The target is a GAF domain-containing protein from Burkholderiales. The binder, an antibody Fv, sits on a patch of strands and loops flanked by helices.

Target sequence: MPPSHEFMSELRAAADVLAGPEGLTRYRQLVAEALYRRFQCSMASLWLLREAPAGRFLECVAAFSENPELNAAGTELHEKDFQVYFDTLIRTKVYNSPDAQEDPHLAGLKDSYLLPQGVRALLDVAFQINGQPLGVLCIEQRETPRIWSKVDEVDLRNAASVIGISIARHRNDEQQTSVA

Starting Fv: VH: QVQLVQSGGEVKKPGASVKVSCKASGYTFDSFYLSWVRQAPGQGLEWMGWILYGSGDTNYEQKFQGRVTMTTDTSTGTAYMELRSLTSDDTAVYYCAREKKFLGTSLNGRIMEVWGQGTTVTVSS VL: DIQLTQSPDSLAVSLGERATINCKSSQSLLDKYGKRNLLAWYQQKPGQPPKLLIYWASTRASGVPDRFSGSGSGTDFTLTISSLQAEDVAVYYCQQYLQLPRTFGGGTKVDIK

Predicted starting complex, target first:
């Protein structure tokens, strides 16, 4: 398990790809891989908050999974199916579930996601870009419950901040070079 | 809204190889399962395999194992399917299709929702 | 491998009449939790790629008209077009997504009588 400073250094270095073609796509995948290594989890993933006429949903846009058959890429999780989780995450920015399949706030996802994916624990944090809440960073443990430490929560929240700052700084630097 | 745009049609001789490209457009998706499906003239649909865009993990249908290679280039947003040692039986339209998982499905419960326009490959002497 | 057998191979139906297409699977398509049948229906018009119509055997994909409905469970499935329109002339395929490899039915060509 990499130390926190090594993890944060890896995330900052990953931001270098943002300047290149398809940079955001490459960056999201590098972030998922760094999370996977830091937390030694079963899967790490990045989800974007989307809106549709039927309501809001989270869409998995990047993930790294120990089992490629269980990668969550392209999965949609609709807010109406797990309202309490959404409320908690929006208000506190963190959702910590050491035994997700026994978590009453996640009951709406048990049959549809937790059981098929084998998820036993999860730690999620909200992230934003330019002050807009845009998504969730998620780490999941399969097969067994797992207690997430305070350091785990802090590192995941810091990752969310670094991602937002890196993208915002990149866009600000480009805007400063624009002259009419 | 995601669109998949494939490379143009090709005419090949027996024994040659073909490499078909598939590029996602619209808003960016970092990682998703992408299947390749082919359809011989006047025939049904045949699944060839999938690639996980981003990580590069693959799963090939047994019939194509050893003849097919699927790859991705995340710097251009493009996936590729290469089929080697072509015969006239490989004449078909080749499709890429993005898979999506709807809630309440099993481990393999991904469905092909968005399809490319197709690439015609003709193998003739 | 799961085999899917469609019937009939072709079907001619008058405008406004009902079209019925059957798909039989060599084994049950219920997921391991017994909740969903992992069968999809696709429409393919001439010169076009397949278009998803139905998933979970009976759920219409977004933007699909009400006249398309899917039913059935286990090994026996049906696609019904309640009032055939001119734009419904196509080949229709069932497809299982319970396991790899993904497999398709042989297709049913629907024409106007």
């Amino acid at each position: 398990m990499p130390p926190s400073h090594e993890f944060m250094s890896e995330l900052r270095a990953a931001a270098d790809v943002l300047a290149g073609p398809e940079g955001l796509t490459r960056y999201r995948q590098l972030v998922a891989e760094a999370l996977y290594r830091r937390f030694q989890c079963s899967m790490a993933s990045l989800w974007l908050l989307r809106e549709a006429p039927a309501g809001r949903f989270l869409e998995c846009v990047a993930a790294f999974s120990e089992n490629p058959e269980l990668n969550a890429a392209g999965t949609e999780l609709h807010e109406k199916d797990f309202q309490v989780y959404f409320d908690t995450l929006i208000r506190t920015k963190v959702y910590n579930s050491p035994d997700a399949q026994e978590d009453p706030h996640l009951a709406g996802l048990k049959d549809s996601y937790l059981l098929p994916q084998g998820v036993r624990a999860l730690l999620d944090v909200a992230f934003q870009i330019n002050g807009q809440p845009l998504g969730v960073l998620c780490i999941e443990q399969r097969e067994t419950p797992r207690i997430w430490s305070k350091v785990d929560e802090v590192d995941l929240r810091n990752a969310a901040s670094v991602i937002g700052i890196s993208i915002a700084r990149h866009r600000n630097d480009e805007q400063q070079t624009s002259v009419a | 809204q995601v669109q998949l745009v494939q490379s143009g049609g090709e005419v090949k001789k027996p024994g040659a190889s073909v490499k078909v490209s598939c590029k996602a457009s619209g808003y960016t998706f970092d990682s998703f399962y992408l299947s390749w499906v082919r359809q011989a003239p006047g025939q049904g649909l045949e699944w060839m395999g999938w690639i996980l865009y981003g990580s590069g993990d693959t799963n090939y249908e047994q019939k194509f194992q050893g003849r097919v290679t699927m790859t991705t280039d995340t710097s251009t947003g493009t996936a590729y399917m290469e089929l080697r040692s072509l015969t006239s039986d490989d004449t078909a339209v080749y499709y890429c299709a993005r898979e999506k998982k709807f809630l309440g499905t099993s481990l393999n419960g991904r469905i092909m929702e968005v399809w490319g326009q197709g690439t015609t490959v003709t193998v003739s002497s | 491998d799961i085999q899917l057998t469609q019937s009939p191979d072709s079907l001619a139906v008058s405008l406004g009449e009902r079209a019925t297409i059957n798909c039989k699977s060599s084994q049950s398509l219920l997921d391991k939790y017994g909740k969903r049948n992992l069968l999809a229906w696709y429409q393919q018009k001439p010169g076009q790629p397949p278009k998803l119509l139905i998933y979970w055997a009976s759920t219409r994909a977004s933007g699909v008209p009400d006249r398309f409905s899917g039913s059935g469970s286990g090994t026996d499935f049906t696609l019904t077009i309640s009032s055939l329109q001119a734009e419904d002339v196509a080949v229709y395929y069932c497809q299982q997504y319970l396991q790899l490899p993904r497999t398709f039915g042989g297709g049913t060509k629907v024409d106007i009588k």

All structures and binding effects here come from models, and none is an experimental result. Binder residues carry HC (heavy chain) or LC (light chain), and residues without a prefix are the target's. Numbering is sequential along each chain. Each candidate is made from, and compared with, the best design so far, called the parent.

## Candidate 1

Problem: Is HC Y27N + HC T28I, in CDR-H1, predicted to improve on the starting design?

Solution: Yes, by a large margin, and it becomes the parent. HC Tyr27 has no lasting contact, whereas Asn grazes Arg50. HC Thr28 brushes Glu22 and Thr25, and the more hydrophobic Ile brushes only Thr25. Such faint contacts do not explain the gain, and neither substitution can be credited alone.

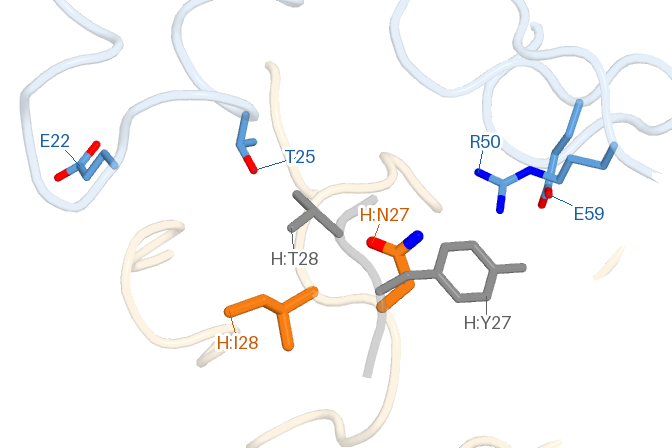
HC Y27N + HC T28I near Glu22, Thr25, Arg50 and Glu59, with old side chains gray, new ones orange and target residues blue. The close-ups each come from a single predicted structure, whose polar contacts are dashed; only those that persist from model to model count as bonds in the text.

## Candidate 2

Problem: How does predicted affinity change with HC F29G, in CDR-H1?

Solution: Predicted affinity rises, and the substitution is kept. HC Phe29 rests against Leu24, with a backbone hydrogen bond to Thr25. Gly gives up the ring contact and bonds through its backbone to Arg28 instead, while HC Leu103 gains contact with Ser112. Glycine's flexibility may let the loop settle more comfortably.

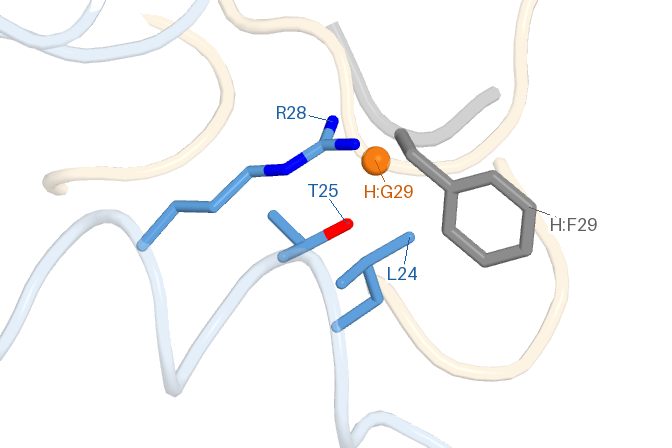
HC F29G with Leu24, Thr25 and Arg28.

## Candidate 3

Problem: Is HC D30E + HC T105F, in CDR-H1 and CDR-H3, a predicted gain in affinity?

Solution: No, predicted affinity drops sharply, and the candidate cannot be reliably placed on the target. In the parent, HC Asp30 forms salt bridges with Arg28 and Arg50, touches Val61 and lies near the like-charged Glu59. The backbone of HC Thr105 bonds to Gln117. Glu may overreach its charged niche, or Phe may be too bulky for its loop.

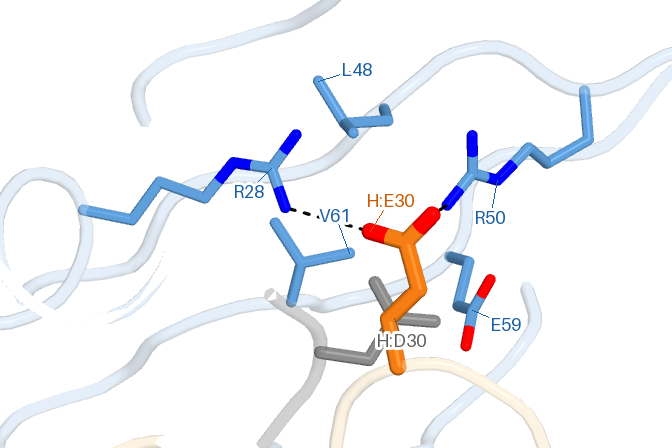
HC D30E with Arg28, Arg50, Glu59 and Val61.

## Candidate 4

Problem: Is HC Y33I + LC L100Y, in CDR-H1 and CDR-L3, expected to bind better than the parent?

Solution: No, it is a large predicted step backward, with no trustworthy pose. HC Tyr33 lies against Asn71 and hydrogen-bonds to the backbone of Pro68 and Asn71, while LC Leu100 touches Glu69. Losing a flat ring on one side of this target loop, or adding one on the other, could spoil the fit.

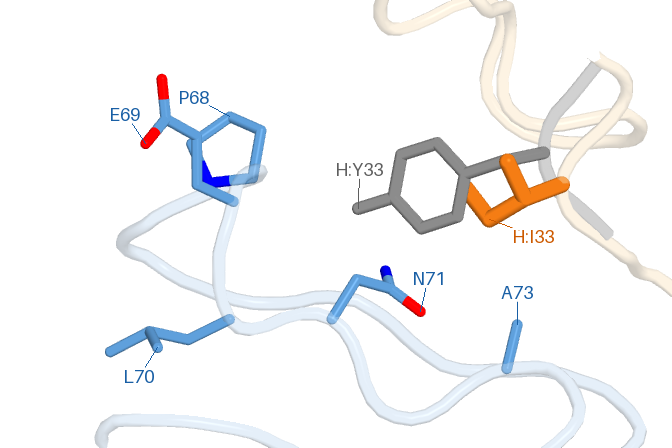
HC Y33I beside Pro68, Glu69 and Asn71.

## Candidate 5

Problem: What happens to predicted affinity with HC W50K + HC G104Q, in CDR-H2 and CDR-H3?

Solution: It falls steeply, and the modelled pose is unreliable. In the parent, HC Trp50 covers Pro68 and Glu69, and HC Gly104 shares a backbone hydrogen bond with Ser112. Lys could pair with Glu69 but lacks the broad ring, and Gln adds bulk where the backbones meet. Either may be responsible.

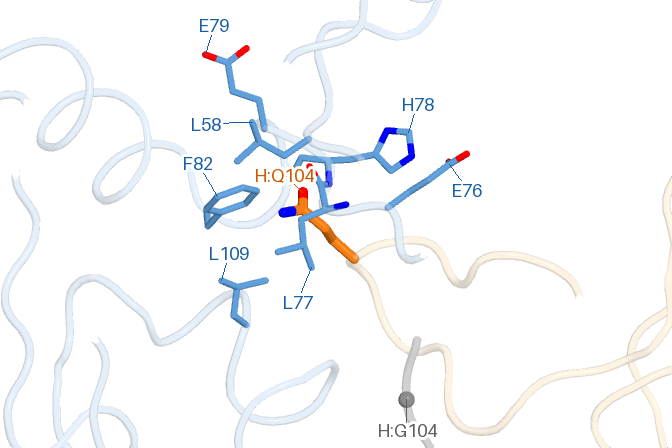
HC G104Q laid onto the parent's pose, near Glu76, Leu77, Glu79 and Phe82.

## Candidate 6

Problem: Is HC G104R, alone in CDR-H3, predicted to be a gain-of-affinity substitution?

Solution: No, it greatly reduces predicted affinity. The backbone bond from HC Gly104 to Ser112 disappears, and Arg finds no lasting partner. A new contact between HC Thr74 and Glu22 does not compensate. Approaching Ser112 this closely probably requires a residue without a side chain.

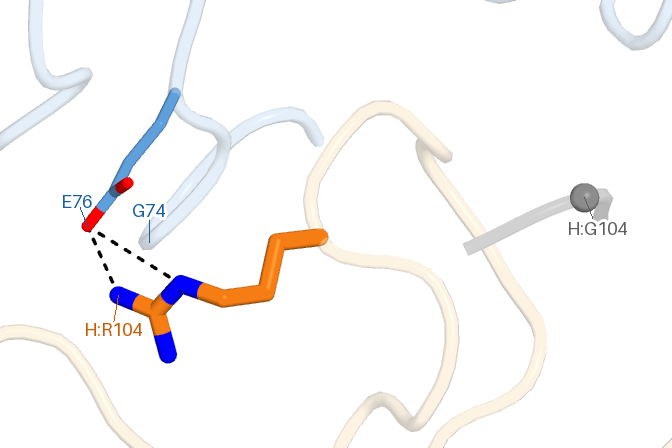
HC G104R near Gly74 and Glu76, with the parent laid onto the new pose.

## Candidate 7

Problem: Does HC S31I, in CDR-H1, improve on the parent's predicted binding?

Solution: No, it is predicted to be far weaker. HC Ser31 makes a backbone-to-backbone hydrogen bond with Val61, which Ile trades for contact with Ala73. HC Ile28 gains Glu22, but HC Thr74 leaves Thr25 and HC Leu103 leaves Ser112. The branched side chain seems to hold the loop away from the target's strand.

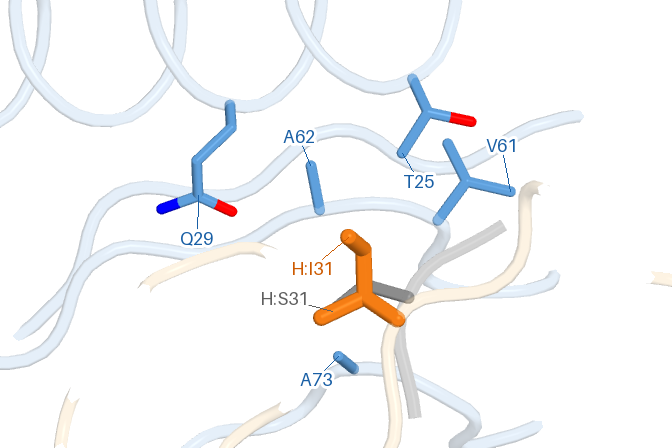
HC S31I with Val61, Ala62 and Ala73.

## Candidate 8

Problem: How does HC G54L, in CDR-H2, affect predicted affinity?

Solution: Predicted affinity falls a long way. HC Gly54 only skims Thr25 and Gln29, and Leu presses against both. Yet HC Gly29 loses its bond to Arg28, HC Thr74 its contact with Thr25, and HC Arg110 its bond to the Glu69 backbone. Leu probably acts as a wedge against this helix, gaining local contact while loosening the rest.

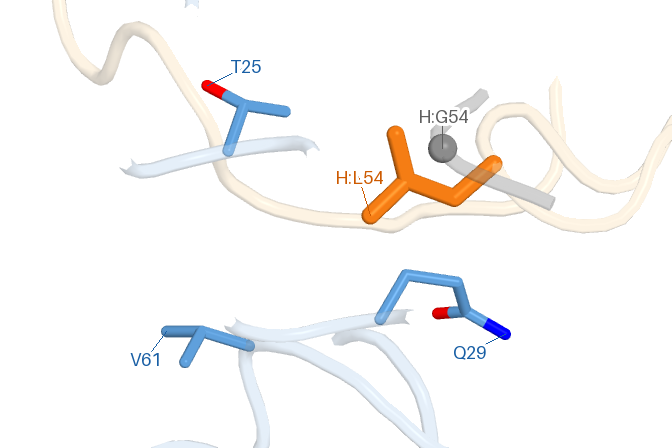
HC G54L with Thr25, Gln29 and Val61.

## Candidate 9

Problem: Is HC N27Y + HC Y33F, in CDR-H1, a predicted gain in affinity?

Solution: Yes, predicted affinity improves, and this becomes the parent. HC Asn27 only grazes Arg50 and Glu59, whereas the restored Tyr hydrogen-bonds to both, something it does not do in the starting design. HC Phe33 stays against Asn71 but, lacking a hydroxyl, loses the bonds to the Pro68 and Asn71 backbone.

The loop's backbone also changes partners. HC Asp30 now bonds to Glu59, HC Ser31 switches its bond from Val61 to Gly74, and HC Gly29 releases Arg28. The new network plausibly outweighs the losses, though the credit cannot be divided between the substitutions.

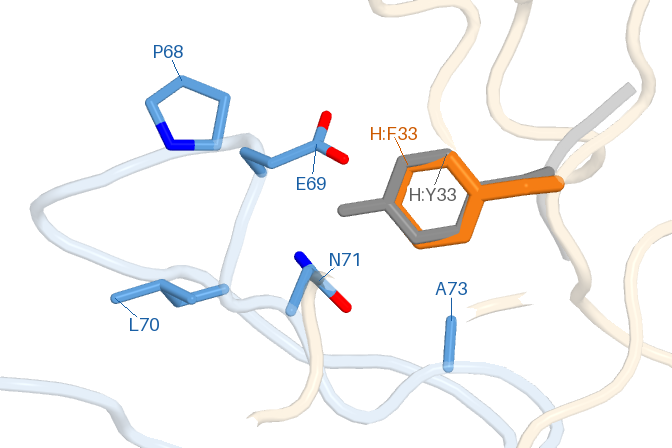
HC Y33F with Pro68, Asn71 and Ala73.

## Candidate 10

Problem: Is HC F33M + LC L100D predicted to be an improvement over the parent?

Solution: No, it is a large step backward in the model. HC Phe33 touches Asn71 and LC Leu100 touches Glu69, but neither replacement holds a contact. The binder shifts, gaining a salt bridge from HC Arg98 to Glu76 while losing bonds from HC Ser31 to Gly74 and HC Trp50 to Glu69. Flexible Met may be a poor stand-in for a ring, and Asp may repel Glu69.

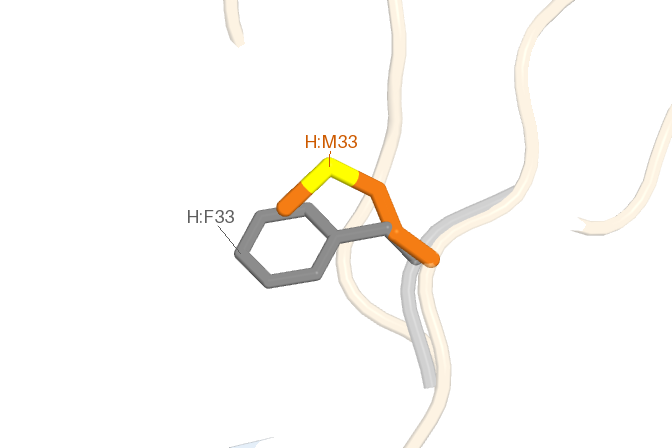
HC F33M, with the parent laid onto the new pose and no target residue close enough to draw.

## Candidate 11

Problem: What change in predicted affinity follows HC F33W + LC K32N, in CDR-H1 and CDR-L1?

Solution: Predicted affinity falls. Trp keeps the Asn71 contact of HC Phe33, reaches Glu69 and bonds to the Ala73 backbone. However, the pose moves, and HC Tyr27 loses Arg50 and Glu59. Neutral Asn also forfeits the salt bridge from LC Lys32 to Glu143. The larger ring, the missing charge or both could account for the decline.

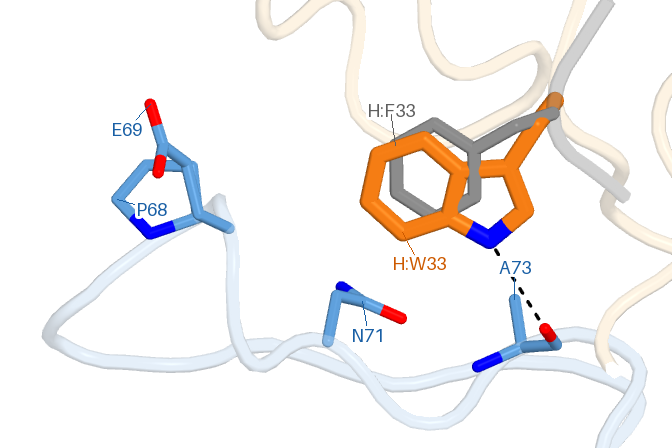
HC F33W with Glu69, Asn71 and Ala73.

## Candidate 12

Problem: Does HC S106V + HC N108H, in CDR-H3, raise predicted affinity?

Solution: No, it lowers it. HC Ser106 hydrogen-bonds to Gln117, but Val has no hydroxyl and merely brushes Pro116. HC Asn108 touches Glu69 and Leu70, whereas His keeps only Glu69. Between them, HC Leu107 loses Asn71 and Tyr113, suggesting that its small polar neighbors help to seat it.

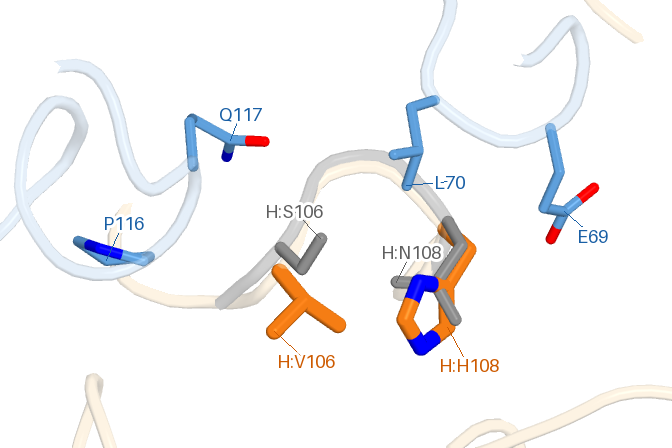
HC S106V + HC N108H with Glu69, Leu70, Pro116 and Gln117.

## Candidate 13

Problem: Is HC S31I expected to improve binding when made in the current parent?

Solution: No, it is again a large predicted setback. HC Ser31 now touches Val61 and bonds backbone to backbone with Gly74. Ile touches Val61, Ala62 and Ala73 but loses that bond, and HC Tyr27 and HC Asp30 both let go of Glu59. In both parents, added hydrophobic contact appears not to repay the lost backbone pairing.

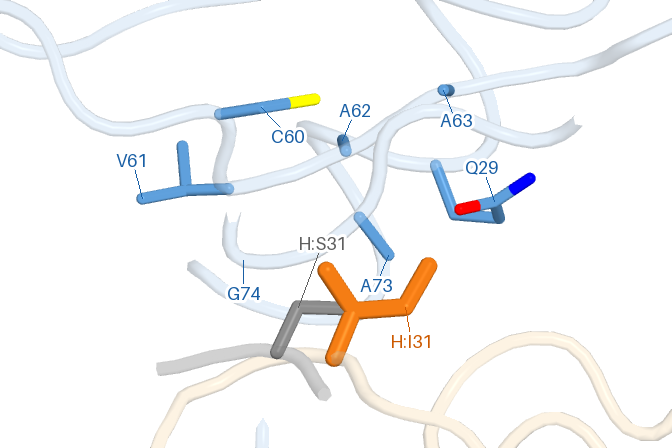
HC S31I with Val61, Ala62, Ala73 and Gly74.

## Candidate 14

Problem: How does predicted affinity respond to HC F33I + HC S106D?

Solution: It falls sharply, and no dependable pose emerges. The candidate removes the HC Phe33 ring from Asn71 and puts a charge where HC Ser106 bonds to Gln117. Every nonaromatic residue tried at HC 33 fares badly, which suggests that a ring matters, but each comes with a second substitution.

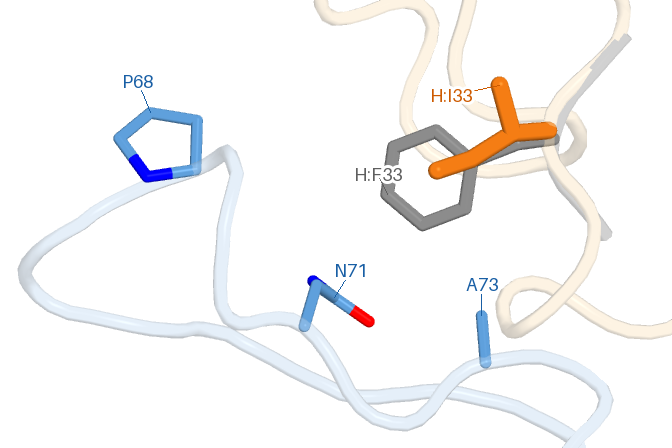
HC F33I laid onto the parent's pose, near Pro68, Asn71 and Ala73.

## Candidate 15

Problem: Is HC G104D + HC L107D, in CDR-H3, a predicted gain in affinity?

Solution: No, predicted affinity is much reduced. HC Gly104 bonds to Ser112, while HC Leu107 nestles among Leu70, Asn71, Ala72, Tyr113 and Gln117, bonding to the last through its backbone. Neither Asp keeps a stable contact. Burying a charge in that partly hydrophobic pocket is probably costly, though changing HC Gly104 could be enough by itself.

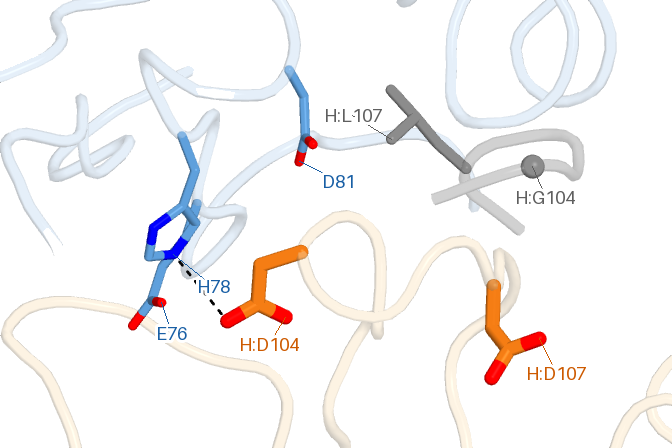
HC G104D + HC L107D near Glu76, His78 and Asp81, with the parent laid onto the new pose.

## Candidate 16

Problem: Is HC L103T, in CDR-H3, predicted to bind better than the parent?

Solution: No, it is a step backward in the model. HC Leu103 fits against Thr75, Phe82 and Ser112, whereas Thr only skims Glu76, Leu77 and Ser112. HC Leu107 also loses Tyr113. The shorter, more polar side chain apparently cannot fill the space beside Phe82.

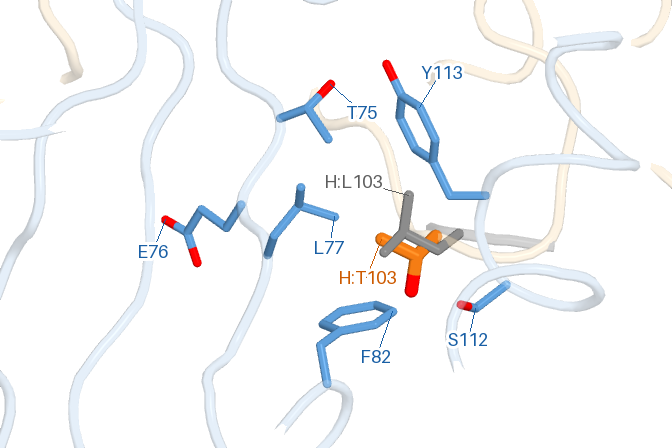
HC L103T with Thr75, Leu77, Phe82 and Ser112.

## Candidate 17

Problem: What does LC Y33N, in CDR-L1, do to predicted affinity?

Solution: Predicted affinity holds about steady, and the parent stays. LC Tyr33 bonds to the Leu115 backbone and lies against Leu115 and Pro116. Asn keeps the bond without the packing, so the ring seems to contribute little.

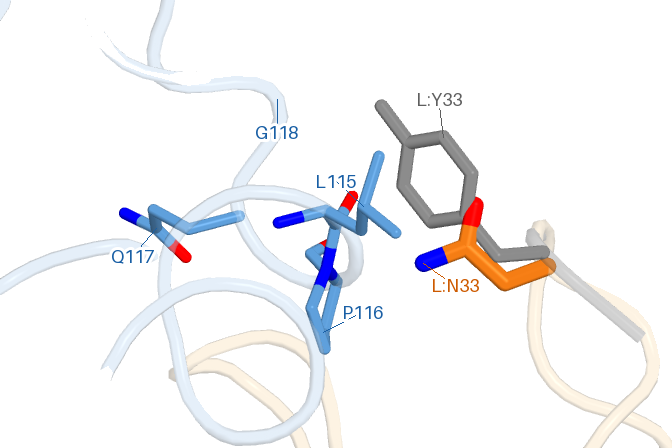
LC Y33N with Leu115 and Pro116.

## What the target wants

The best design is candidate 9, which differs from the start by HC T28I + HC F29G + HC Y33F. It has a confidently modelled interface and is predicted to bind far better than the starting Fv.

Final Fv: VH: QVQLVQSGGEVKKPGASVKVSCKASGYIGDSFFLSWVRQAPGQGLEWMGWILYGSGDTNYEQKFQGRVTMTTDTSTGTAYMELRSLTSDDTAVYYCAREKKFLGTSLNGRIMEVWGQGTTVTVSS VL: DIQLTQSPDSLAVSLGERATINCKSSQSLLDKYGKRNLLAWYQQKPGQPPKLLIYWASTRASGVPDRFSGSGSGTDFTLTISSLQAEDVAVYYCQQYLQLPRTFGGGTKVDIK

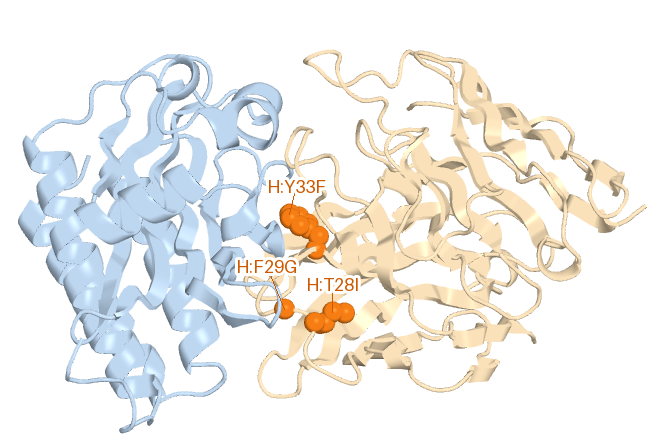
The final complex, with the target pale blue, the binder pale orange and side chains that differ from the start as orange spheres.

The predictions favor a CDR-H1 that lies close to the target's strands. Gly at HC 29 does better than Phe, and a small Ser at HC 31 allows backbone pairing. In this setting, HC Tyr27 bonds to Arg50 and Glu59, and HC Asp30 pairs with Arg28 and Arg50. In CDR-H3, the models prefer Gly at HC 104 against Ser112 and a hydrophobic Leu at HC 103 beside Phe82.

Paired substitutions give less certain support to Phe or Tyr at HC 33 against Asn71, Leu at HC 107 by Leu70 and Tyr113, and small polar residues at HC 106 and HC 108. The same caution applies to LC Lys32 opposite Glu143, and to HC Trp50 and LC Leu100 around Glu69, which also forms salt bridges with HC Arg110 and LC Arg102. At LC 33, either Tyr or Asn serves as a hydrogen-bond partner for Leu115.

Above all, the predictions argue against adding bulk at HC 31, HC 54 and HC 104, even where it creates new contacts. They also discourage shortening HC Leu103 and, more tentatively, putting acidic residues at HC 107 or LC 100.